The site on the sulfurtransferase TusD from Pseudidiomarina aestuarii posed a mixed chemical problem. Its strands and loops offered backbone groups in need of precisely placed hydrogen-bond partners, beside nonpolar side chains and charges of both signs. A nanobody had to accommodate all of these with its three binding loops, CDR1, CDR2 and CDR3.

Target sequence: MAALVLALHQSLDEGVPLQQSSLLAYHYAQAALLSGHQILQVFFYQDAVQLARCDLHDPLLKTTQQLWQQLAQQHDFDLVYCATIAEREFGLQREDIAVGFIGAGVTEFAQAAARANRVLQF

Starting nanobody: QVQLQESGGGLVQAGGSLRLSCAASGSTLSIYAVGWYRQAPGKEREFVAGILRGGLAFYADSVKGRFTISRDNAKNTVYLQMNSLKPEDTAVYYCAVIRGGGEIYDGRDPSEYDYWGQGTQVTVSS

Computed backbone of the complex, before any changes:
């Protein structure tokens, strides 16, 4: 059994859409939980902070968000978005964020990562 | 709407222990984070400890090593175990919750908390 932190971002050199990379991370999380591992936190940074929006237009992104919200509630882990990037890059304020996501800075992410056995990036 | 009820306060000798509880009721499905604050007479309200739904805990420097925060998500209850109490710990202790969309850059900003309890008195005698 391992304690995991999952970090979601969008690769700069990629052809992989945010929805696709987030679904890969979601399936990994689901498999890890079924295998008896613990997830401490899923951290959304870079372009992935947009998955935390309360006003998603893309139906596939909305479904992906709902899957994360349900899994986190069922297994008691945190969905954390980088508040600095959300504000600076996308103009997101607290009111623009969906229920179930919480904003944090690099210090809080580092604390979670330091407690994890592995940090995985998607 | 969330209602919060603190309990477990009281009078204790220096060096003693108390366990505070914060029970949440009402619409509690989205409670992400819980914090404990305290306010002594003539002082500002100060952060004591906080805990996220996933169990990551934060402490003020003045209580590290003496206080332990924990939560039971099935009961929507958060506990503050206070050991090695000092007269300086005398205060009214409040719990507060964040219901998502809030920000806790360092766990100390009280403006990020949506609901607050009524408080429970802790008095530590010499």
């Amino acid at each position: 059994m391992a304690a995991l932190v999952l970090a979601l971002h969008q690769s700069l050199d990629e052809g992989v859409p945010l929805q696709q990379s987030s679904l890969l991370a979601y399936h990994y999380a689901q498999a890890a939980l079924l295998s008896g591992h613990q997830i401490l936190q899923v951290f959304f940074y870079q372009d992935a902070v947009q998955l935390a929006r309360c006003d998603l237009h893309d139906p596939l992104l909305k479904t992906t968000q709902q899957l994360w919200q349900q899994l986190a509630q069922q297994h008691d882990f945190d969905l954390v978005y980088c508040a600095t990037i959300a504000e600076r890059e996308f103009g997101l304020q607290r009111e623009d964020i969906a229920v179930g996501f919480i904003g944090a800075g690099v210090t809080e992410f580092a604390q979670a990562a330091a407690r994890a056995n592995r940090v995985l990036q998607f | 709407q969330v209602q919060l009820q603190e309990s477990g306060g009281g009078l204790v000798q220096a060096g003693g222990s108390l366990r505070l509880s914060c029970a949440a009721s009402g619409s509690t499905l989205s409670i992400y984070a819980v914090g404990w604050y305290r306010q002594a007479p003539g002082k500002e309200r100060e952060f004591v400890a906080g805990i996220l739904r996933g169990g990551l805990a934060f402490y003020a420097d003045s209580v590290k090593g003496r206080f332990t925060i924990s939560r039971d998500n099935a009961k929507n209850t958060v506990y503050l175990q206070m050991n090695s109490l000092k007269p300086e710990d005398t205060a009214v202790y409040y719990c507060a919750v964040i219901r998502g969309g809030g920000e806790i850059y360092d766990g100390r900003d009280p403006s990020e908390y949506d609901y607050w309890g009524q408080g429970t008195q802790v008095t530590v005698s010499s």

All structures and outcomes here were computed, and none was measured. Residues are numbered sequentially along each chain, without an antibody numbering scheme. Every mutation was in the binder, and each mutant was compared with the parent, meaning the best design so far.

## Mutant 1: positions 53 and 101

With threonine in place of Arg53 and leucine in place of Gly101, the design ranked lower. In CDR2, Arg53 had lain against target Ala72 and Asp76 and hydrogen-bonded to the backbone of target Phe77. In CDR3, Gly101 had paired backbone to backbone with target Phe101. The mutant had no reliable pose, and either mutation could have been responsible.

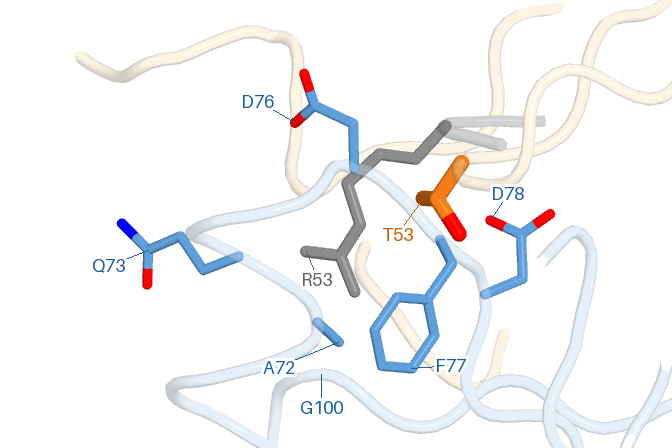
Threonine in place of Arg53 near target Ala72, Asp76 and Phe77, laid onto the parent's pose, with the old side chain gray, the new one orange and target residues blue. Dashes in these pictures mark polar contacts in a single prediction; only those that persist from model to model count as bonds in the text.

## Mutant 2: position 105

Isoleucine in place of Tyr105 was predicted to be tolerated, leaving the rank about level. The CDR3 tyrosine had covered target Ala83, Ala104 and Gly105, whereas isoleucine met target Arg94 in a shifted pose. Binder Gly55 and Leu56 gained backbone hydrogen bonds to target Asp78, perhaps offsetting contacts lost elsewhere. The parent was kept.

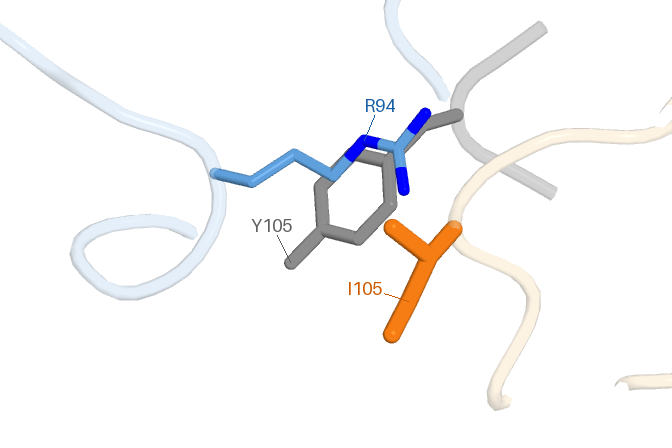
Isoleucine in place of Tyr105 beside target Arg94, with the old binder laid onto the new pose.

## Mutant 3: positions 58 and 104

Leucine in place of Phe58, with asparagine in place of Ile104, made the modelled interface deteriorate sharply. Phe58 in CDR2 had rested against target Glu108 and Gln111, while Ile104 in CDR3 had touched target Ile102 and bonded through its backbone to target Gly103. Both mutations reduced nonpolar surface, but with the binder's placement uncertain, the cause remained open.

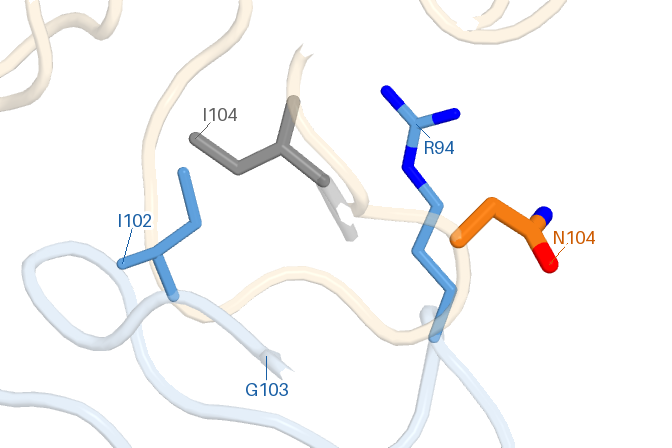
Asparagine in place of Ile104, laid onto the parent's pose, near target Arg94, Ile102 and Gly103.

## Mutant 4: position 98

Valine in place of Ile98 left the ranking essentially unchanged. Both CDR3 side chains reached target Ile102, so the extra carbon of isoleucine appeared dispensable for this hydrophobic contact. Valine was not carried forward.

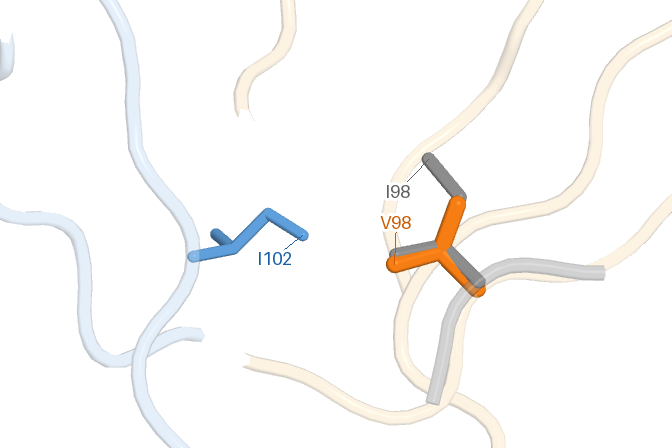
Valine in place of Ile98 beside target Ile102.

## Mutant 5: positions 54 and 114

The mutant with aspartate in place of Gly54 and arginine in place of Asp114 was predicted to bind far worse. Gly54 in CDR2 had made a backbone hydrogen bond to target Asp78, and Asp114 in CDR3 a salt bridge with target Arg94. Each mutation would have brought like charges together, a plausible explanation, although no dependable pose emerged to confirm it.

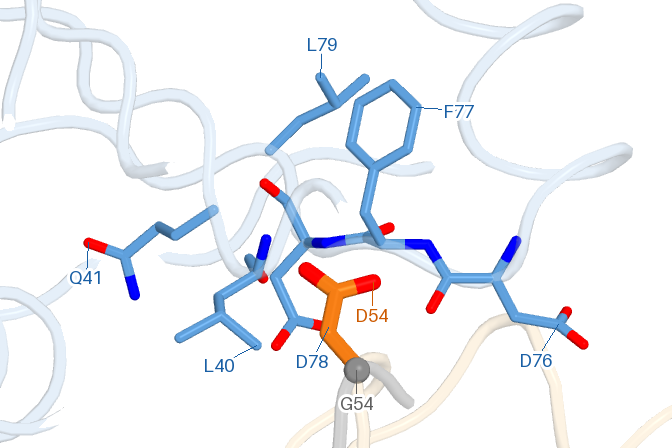
Aspartate in place of Gly54, laid onto the parent's pose, near target Asp76, Phe77 and Asp78.

## Mutant 6: positions 53 and 111

Tyrosine in place of Arg53 and glycine in place of Ser111 weakened the modelled interaction. Ser111 in CDR3 had only grazed target Arg94, making the loss of Arg53's contacts with the target's Asp76 loop the likelier cause. The mutations were not separated, however, and the docking was uncertain.

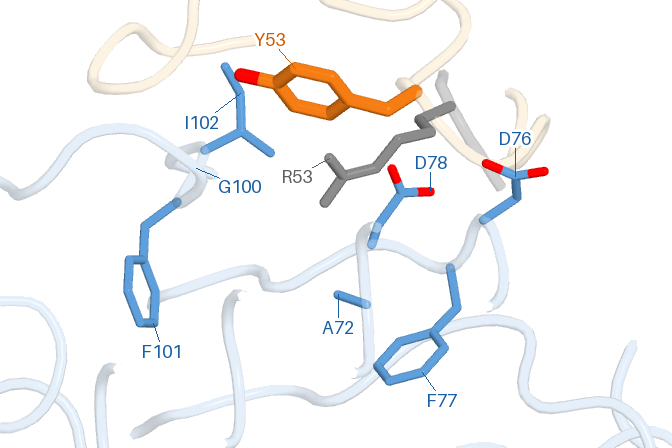
Tyrosine in place of Arg53 near target Ala72, Asp76, Phe77 and Asp78.

## Mutant 7: position 53

Threonine in place of Arg53, this time alone, was predicted to be severely damaging. No convincing complex remained. Short and uncharged, threonine probably could neither reach the backbone of target Phe77 nor complement the acidic target Asp76 and Asp78 as arginine had.

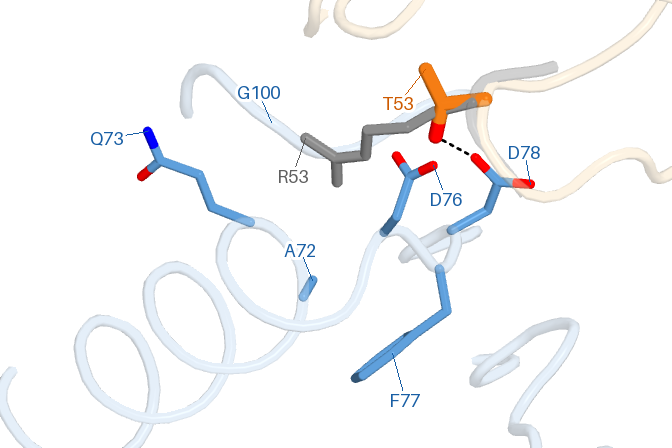
Threonine in place of Arg53 near target Ala72, Asp76, Phe77 and Asp78.

## Mutant 8: positions 29 and 103

Aspartate in place of Leu29 and isoleucine in place of Glu103 ranked about level with the parent. Position 29 in CDR1 brushed target Gln73 either way. In CDR3, Glu103 had touched target Ala83 and Gly103, while isoleucine found no lasting partner. Binder Asp114 also lost its salt bridge, but binder Leu52 gained contact with target Ile102, possibly compensating. Neither mutation was kept.

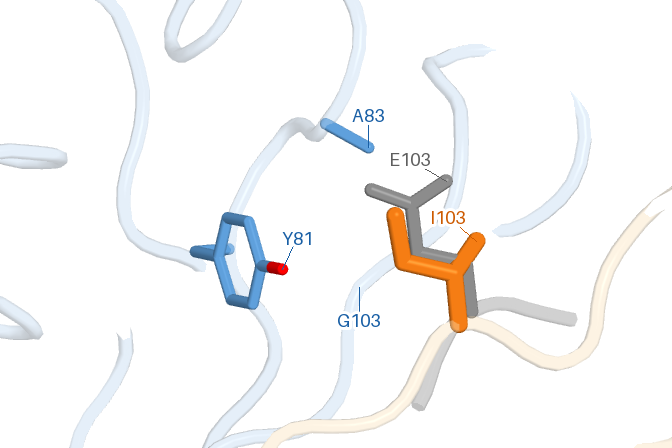
Isoleucine in place of Glu103 near target Tyr81, Ala83 and Gly103.

## Mutant 9: positions 53 and 101

The modelled interface deteriorated with threonine in place of Arg53 and arginine in place of Gly101. The new arginine, at the position that had paired with target Phe101, did not make up for the missing one. The decline was milder than with threonine alone, but without a trustworthy pose that difference went unexplained.

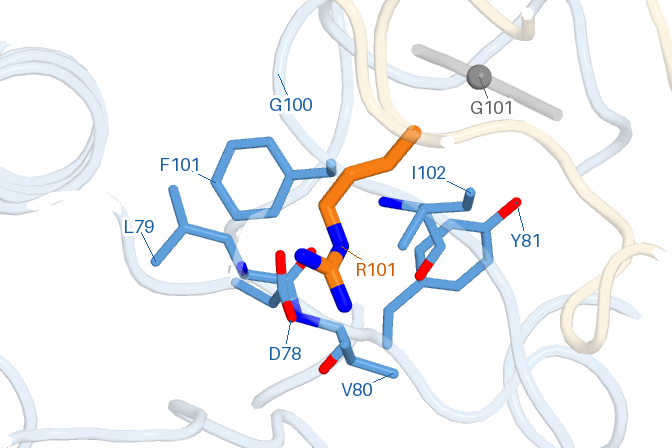
Arginine in place of Gly101, laid onto the parent's pose, near target Val80, Tyr81, Phe101 and Ile102.

## Mutant 10: positions 56 and 98

With tyrosine in place of Leu56 and phenylalanine in place of Ile98, the design ranked far lower. Leu56 in CDR2 had sat against target Gln111, Ala112 and Arg115, and Ile98 against target Ile102. Rigid rings may have crowded either spot, though the binder could not be placed with confidence.

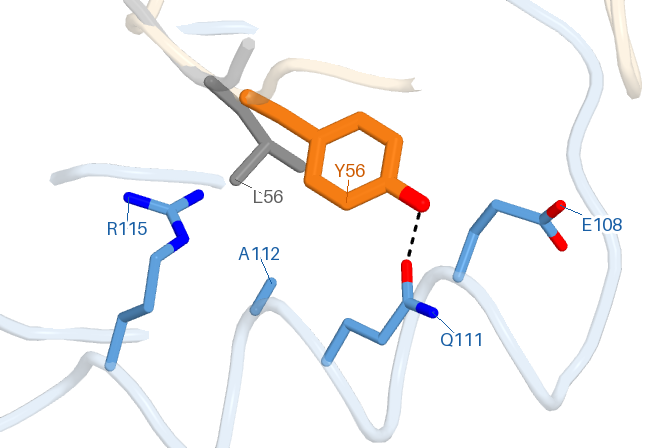
Tyrosine in place of Leu56 near target Glu108, Gln111, Ala112 and Arg115.

## Mutant 11: positions 53 and 56

Glutamine in place of Arg53, with histidine in place of Leu56, made the modelled interaction much weaker, and no clear pose survived. Glutamine could still donate hydrogen bonds but offered no charge to target Asp76, and histidine brought a polar ring toward target Ala112. Losing the arginine might have sufficed, so the histidine's effect was unknown.

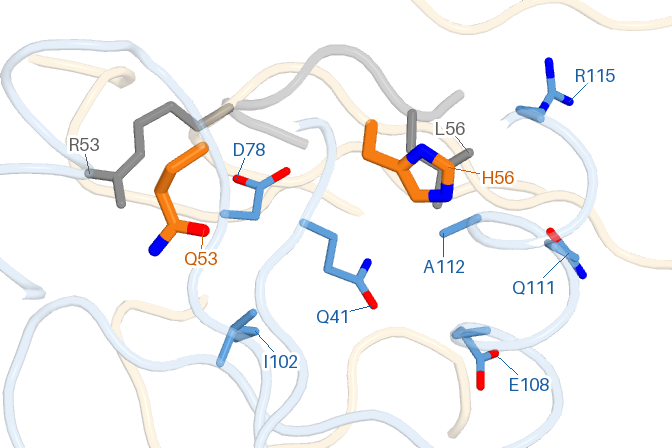
Histidine in place of Leu56 and glutamine in place of Arg53, with target Asp78, Gln111, Ala112 and Arg115.

## Mutant 12: position 54

Lysine in place of Gly54 was predicted to bind much worse, with no settled docking. Its charge should have suited target Asp78, yet it fared as poorly as the mutant carrying aspartate here. This suggested that the backbone hydrogen bond to that residue depended on glycine's small size or conformational freedom.

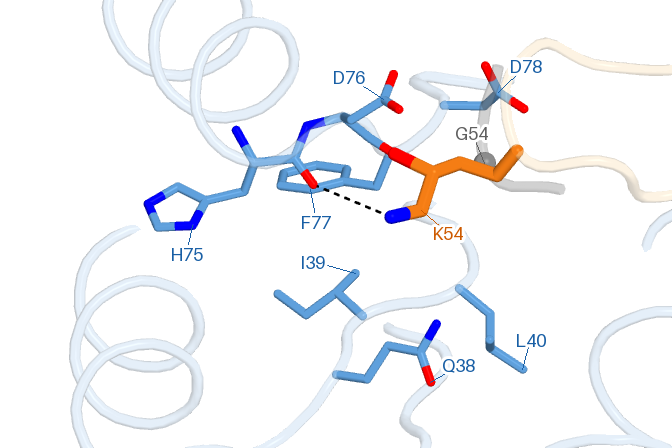
Lysine in place of Gly54 near target His75, Asp76, Phe77 and Asp78.

## Mutant 13: position 32

With glutamine in place of Tyr32, the modelled interface improved. The CDR1 tyrosine had leaned on target Ile102, whereas glutamine lay against target Gly100. Binder Leu52 now reached target Ile102, and binder Arg53 exchanged its hydrogen bond to target Phe77 for a salt bridge with target Asp76. Removing the ring may have let neighboring residues settle more favorably. This mutant became the parent.

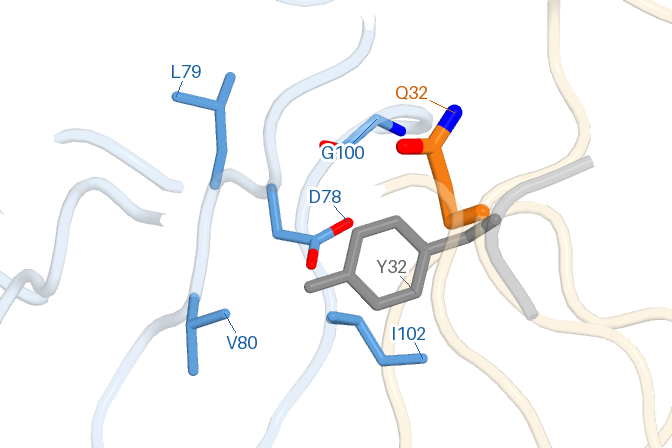
Glutamine in place of Tyr32 near target Gly100 and Ile102.

## Mutant 14: positions 56 and 100

Methionine in place of Leu56 and arginine in place of Gly100 were together predicted to be advantageous. Flexible methionine kept the contact with target Gln111 and added target Ala112. In CDR3, arginine retained the glycine's backbone hydrogen bond to target Arg94, extended along target Ile97, Ala98 and Val99, and bonded to the backbone of target Ile97. These gains apparently outweighed its closeness to the positive target Arg94. Neither mutation was tested alone, and both entered the parent.

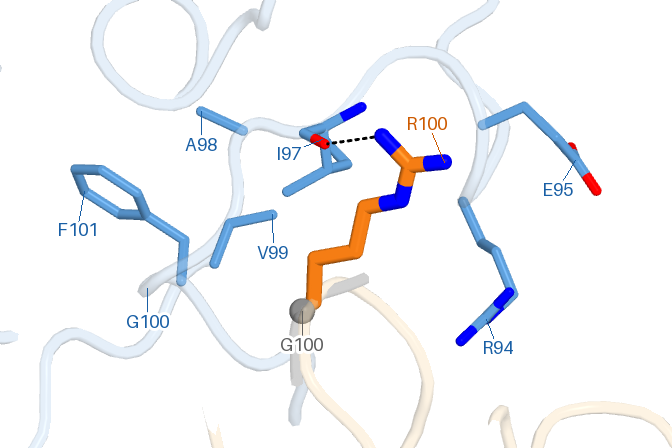
Arginine in place of Gly100 beside target Arg94, Ile97, Ala98 and Val99.

## Mutant 15: positions 32 and 100

Tyrosine in place of Gln32 and glutamate in place of Arg100 ranked far lower. The pose shifted, with tyrosine bonding to the backbone of target Gly100. Glutamate might have been expected to pair with target Arg94, but it met target Gln73 instead. Binder Arg99 also lost its hold on target Val99 and Gly100. Leaving this loop probably contributed, though the two mutations' effects could not be separated.

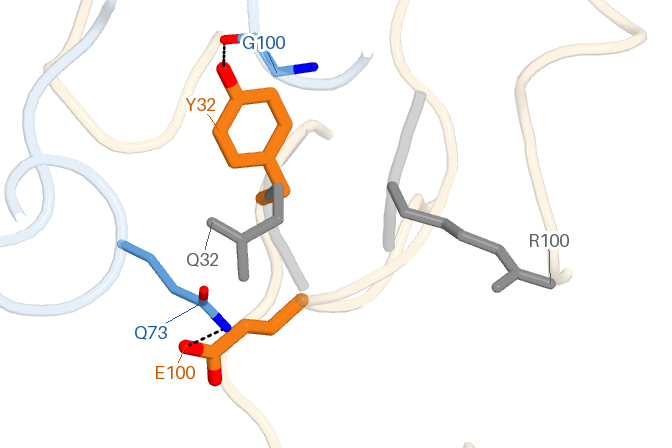
Glutamate in place of Arg100 and tyrosine in place of Gln32, with target Gln73 and Gly100 and the old binder laid onto the new pose.

## Mutant 16: positions 29 and 100

The design with isoleucine in place of Leu29 and methionine in place of Arg100 was predicted to bind worse. Position 29 still only skimmed target Gln73. Methionine kept the backbone bond to target Arg94 and the contact with target Val99, but lost target Ile97 and Ala98, while binder Arg99 again let go of the loop. Arginine's reach and hydrogen bonding thus seemed worth more than relief from charge repulsion.

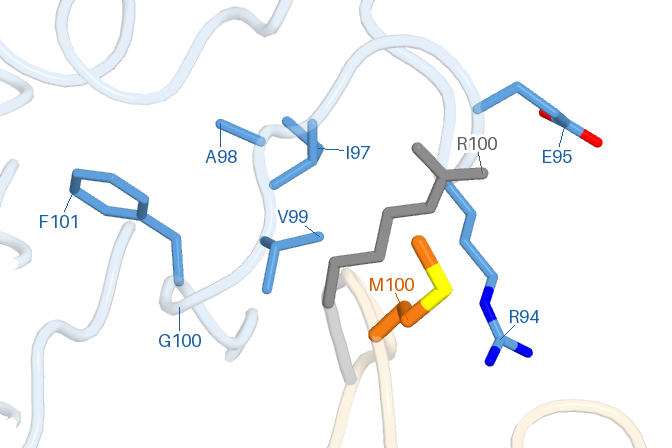
Methionine in place of Arg100 beside target Arg94, Ile97, Ala98 and Val99.

## Mutant 17: positions 104 and 106

Lysine in place of Ile104 and glycine in place of Asp106 strengthened the modelled interaction. Neither original CDR3 residue had a persistent target contact in this parent, and glycine made none either. Lysine lay against target Glu108, though without a salt bridge. Binder Tyr105 gained a hydrogen bond to target Gln41, and binder Gly101 took over from binder Gly102 in pairing with target Gly103. A more positive loop may have suited this acidic neighborhood, but neither mutation could be credited alone. Both were kept.

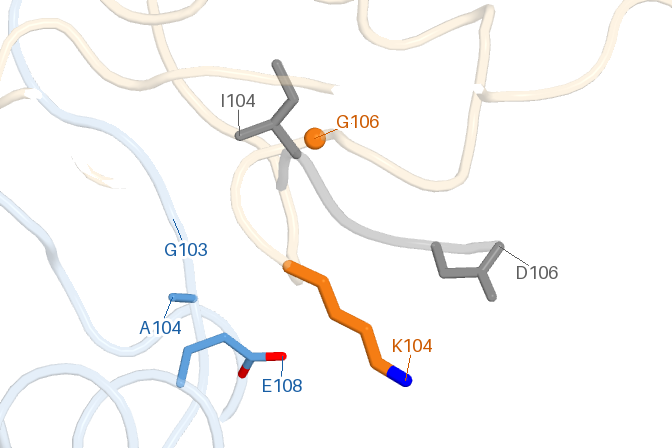
Lysine in place of Ile104 and glycine in place of Asp106 near target Gly103, Ala104 and Glu108, with the old binder laid onto the new pose.

## The resulting design

Mutant 17 was the best overall, ranking far above the start with a confidently predicted interface. It had accumulated Gln32, Met56, Arg100, Lys104 and Gly106.

Final nanobody: QVQLQESGGGLVQAGGSLRLSCAASGSTLSIQAVGWYRQAPGKEREFVAGILRGGMAFYADSVKGRFTISRDNAKNTVYLQMNSLKPEDTAVYYCAVIRRGGEKYGGRDPSEYDYWGQGTQVTVSS

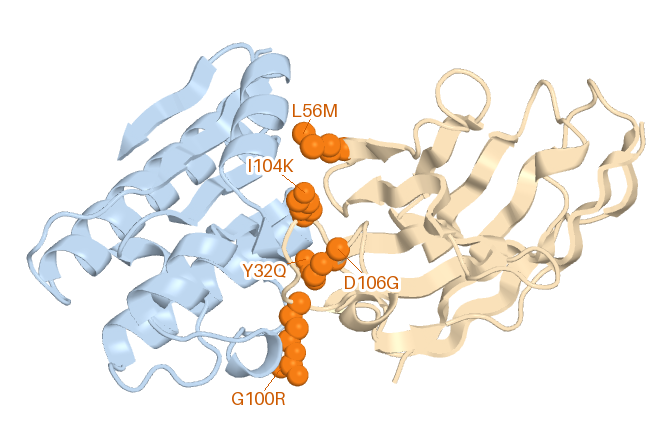
The whole final complex, with the target pale blue, the binder pale orange and side chains that differ from the start as orange spheres.

## What the predictions favored

At target Asp76 and Asp78, the predictions favored a long, positive arginine at binder position 53, followed by glycine at 54. Along the target loop from Ile97 to Gly100, they favored binder Arg99 and Arg100, combining extended side chains with hydrogen bonds to the target's backbone. Binder Gly101 paired with the target strand at Phe101 and Gly103, and binder Asp114 supplied a negative partner for target Arg94.

Around these, the preferred binder residues were glutamine over tyrosine at 32, a modest aliphatic side chain at 98, flexible methionine at 56 against target Ala112 and Arg115, and lysine at 104 with glycine at 106. Those at 56, 104 and 106 were supported only in combination. Binder Tyr105 finally spanned target Val80, Ile102, Ala104 and Glu108, although isoleucine had been tolerated there in the starting design.

The predictions argued most clearly against replacing binder Arg53 or adding a charged side chain at 54. With less certainty, since these came in pairs, they disfavored rings at binder positions 56 and 98, a positive charge at 114, and glutamate or methionine in place of Arg100.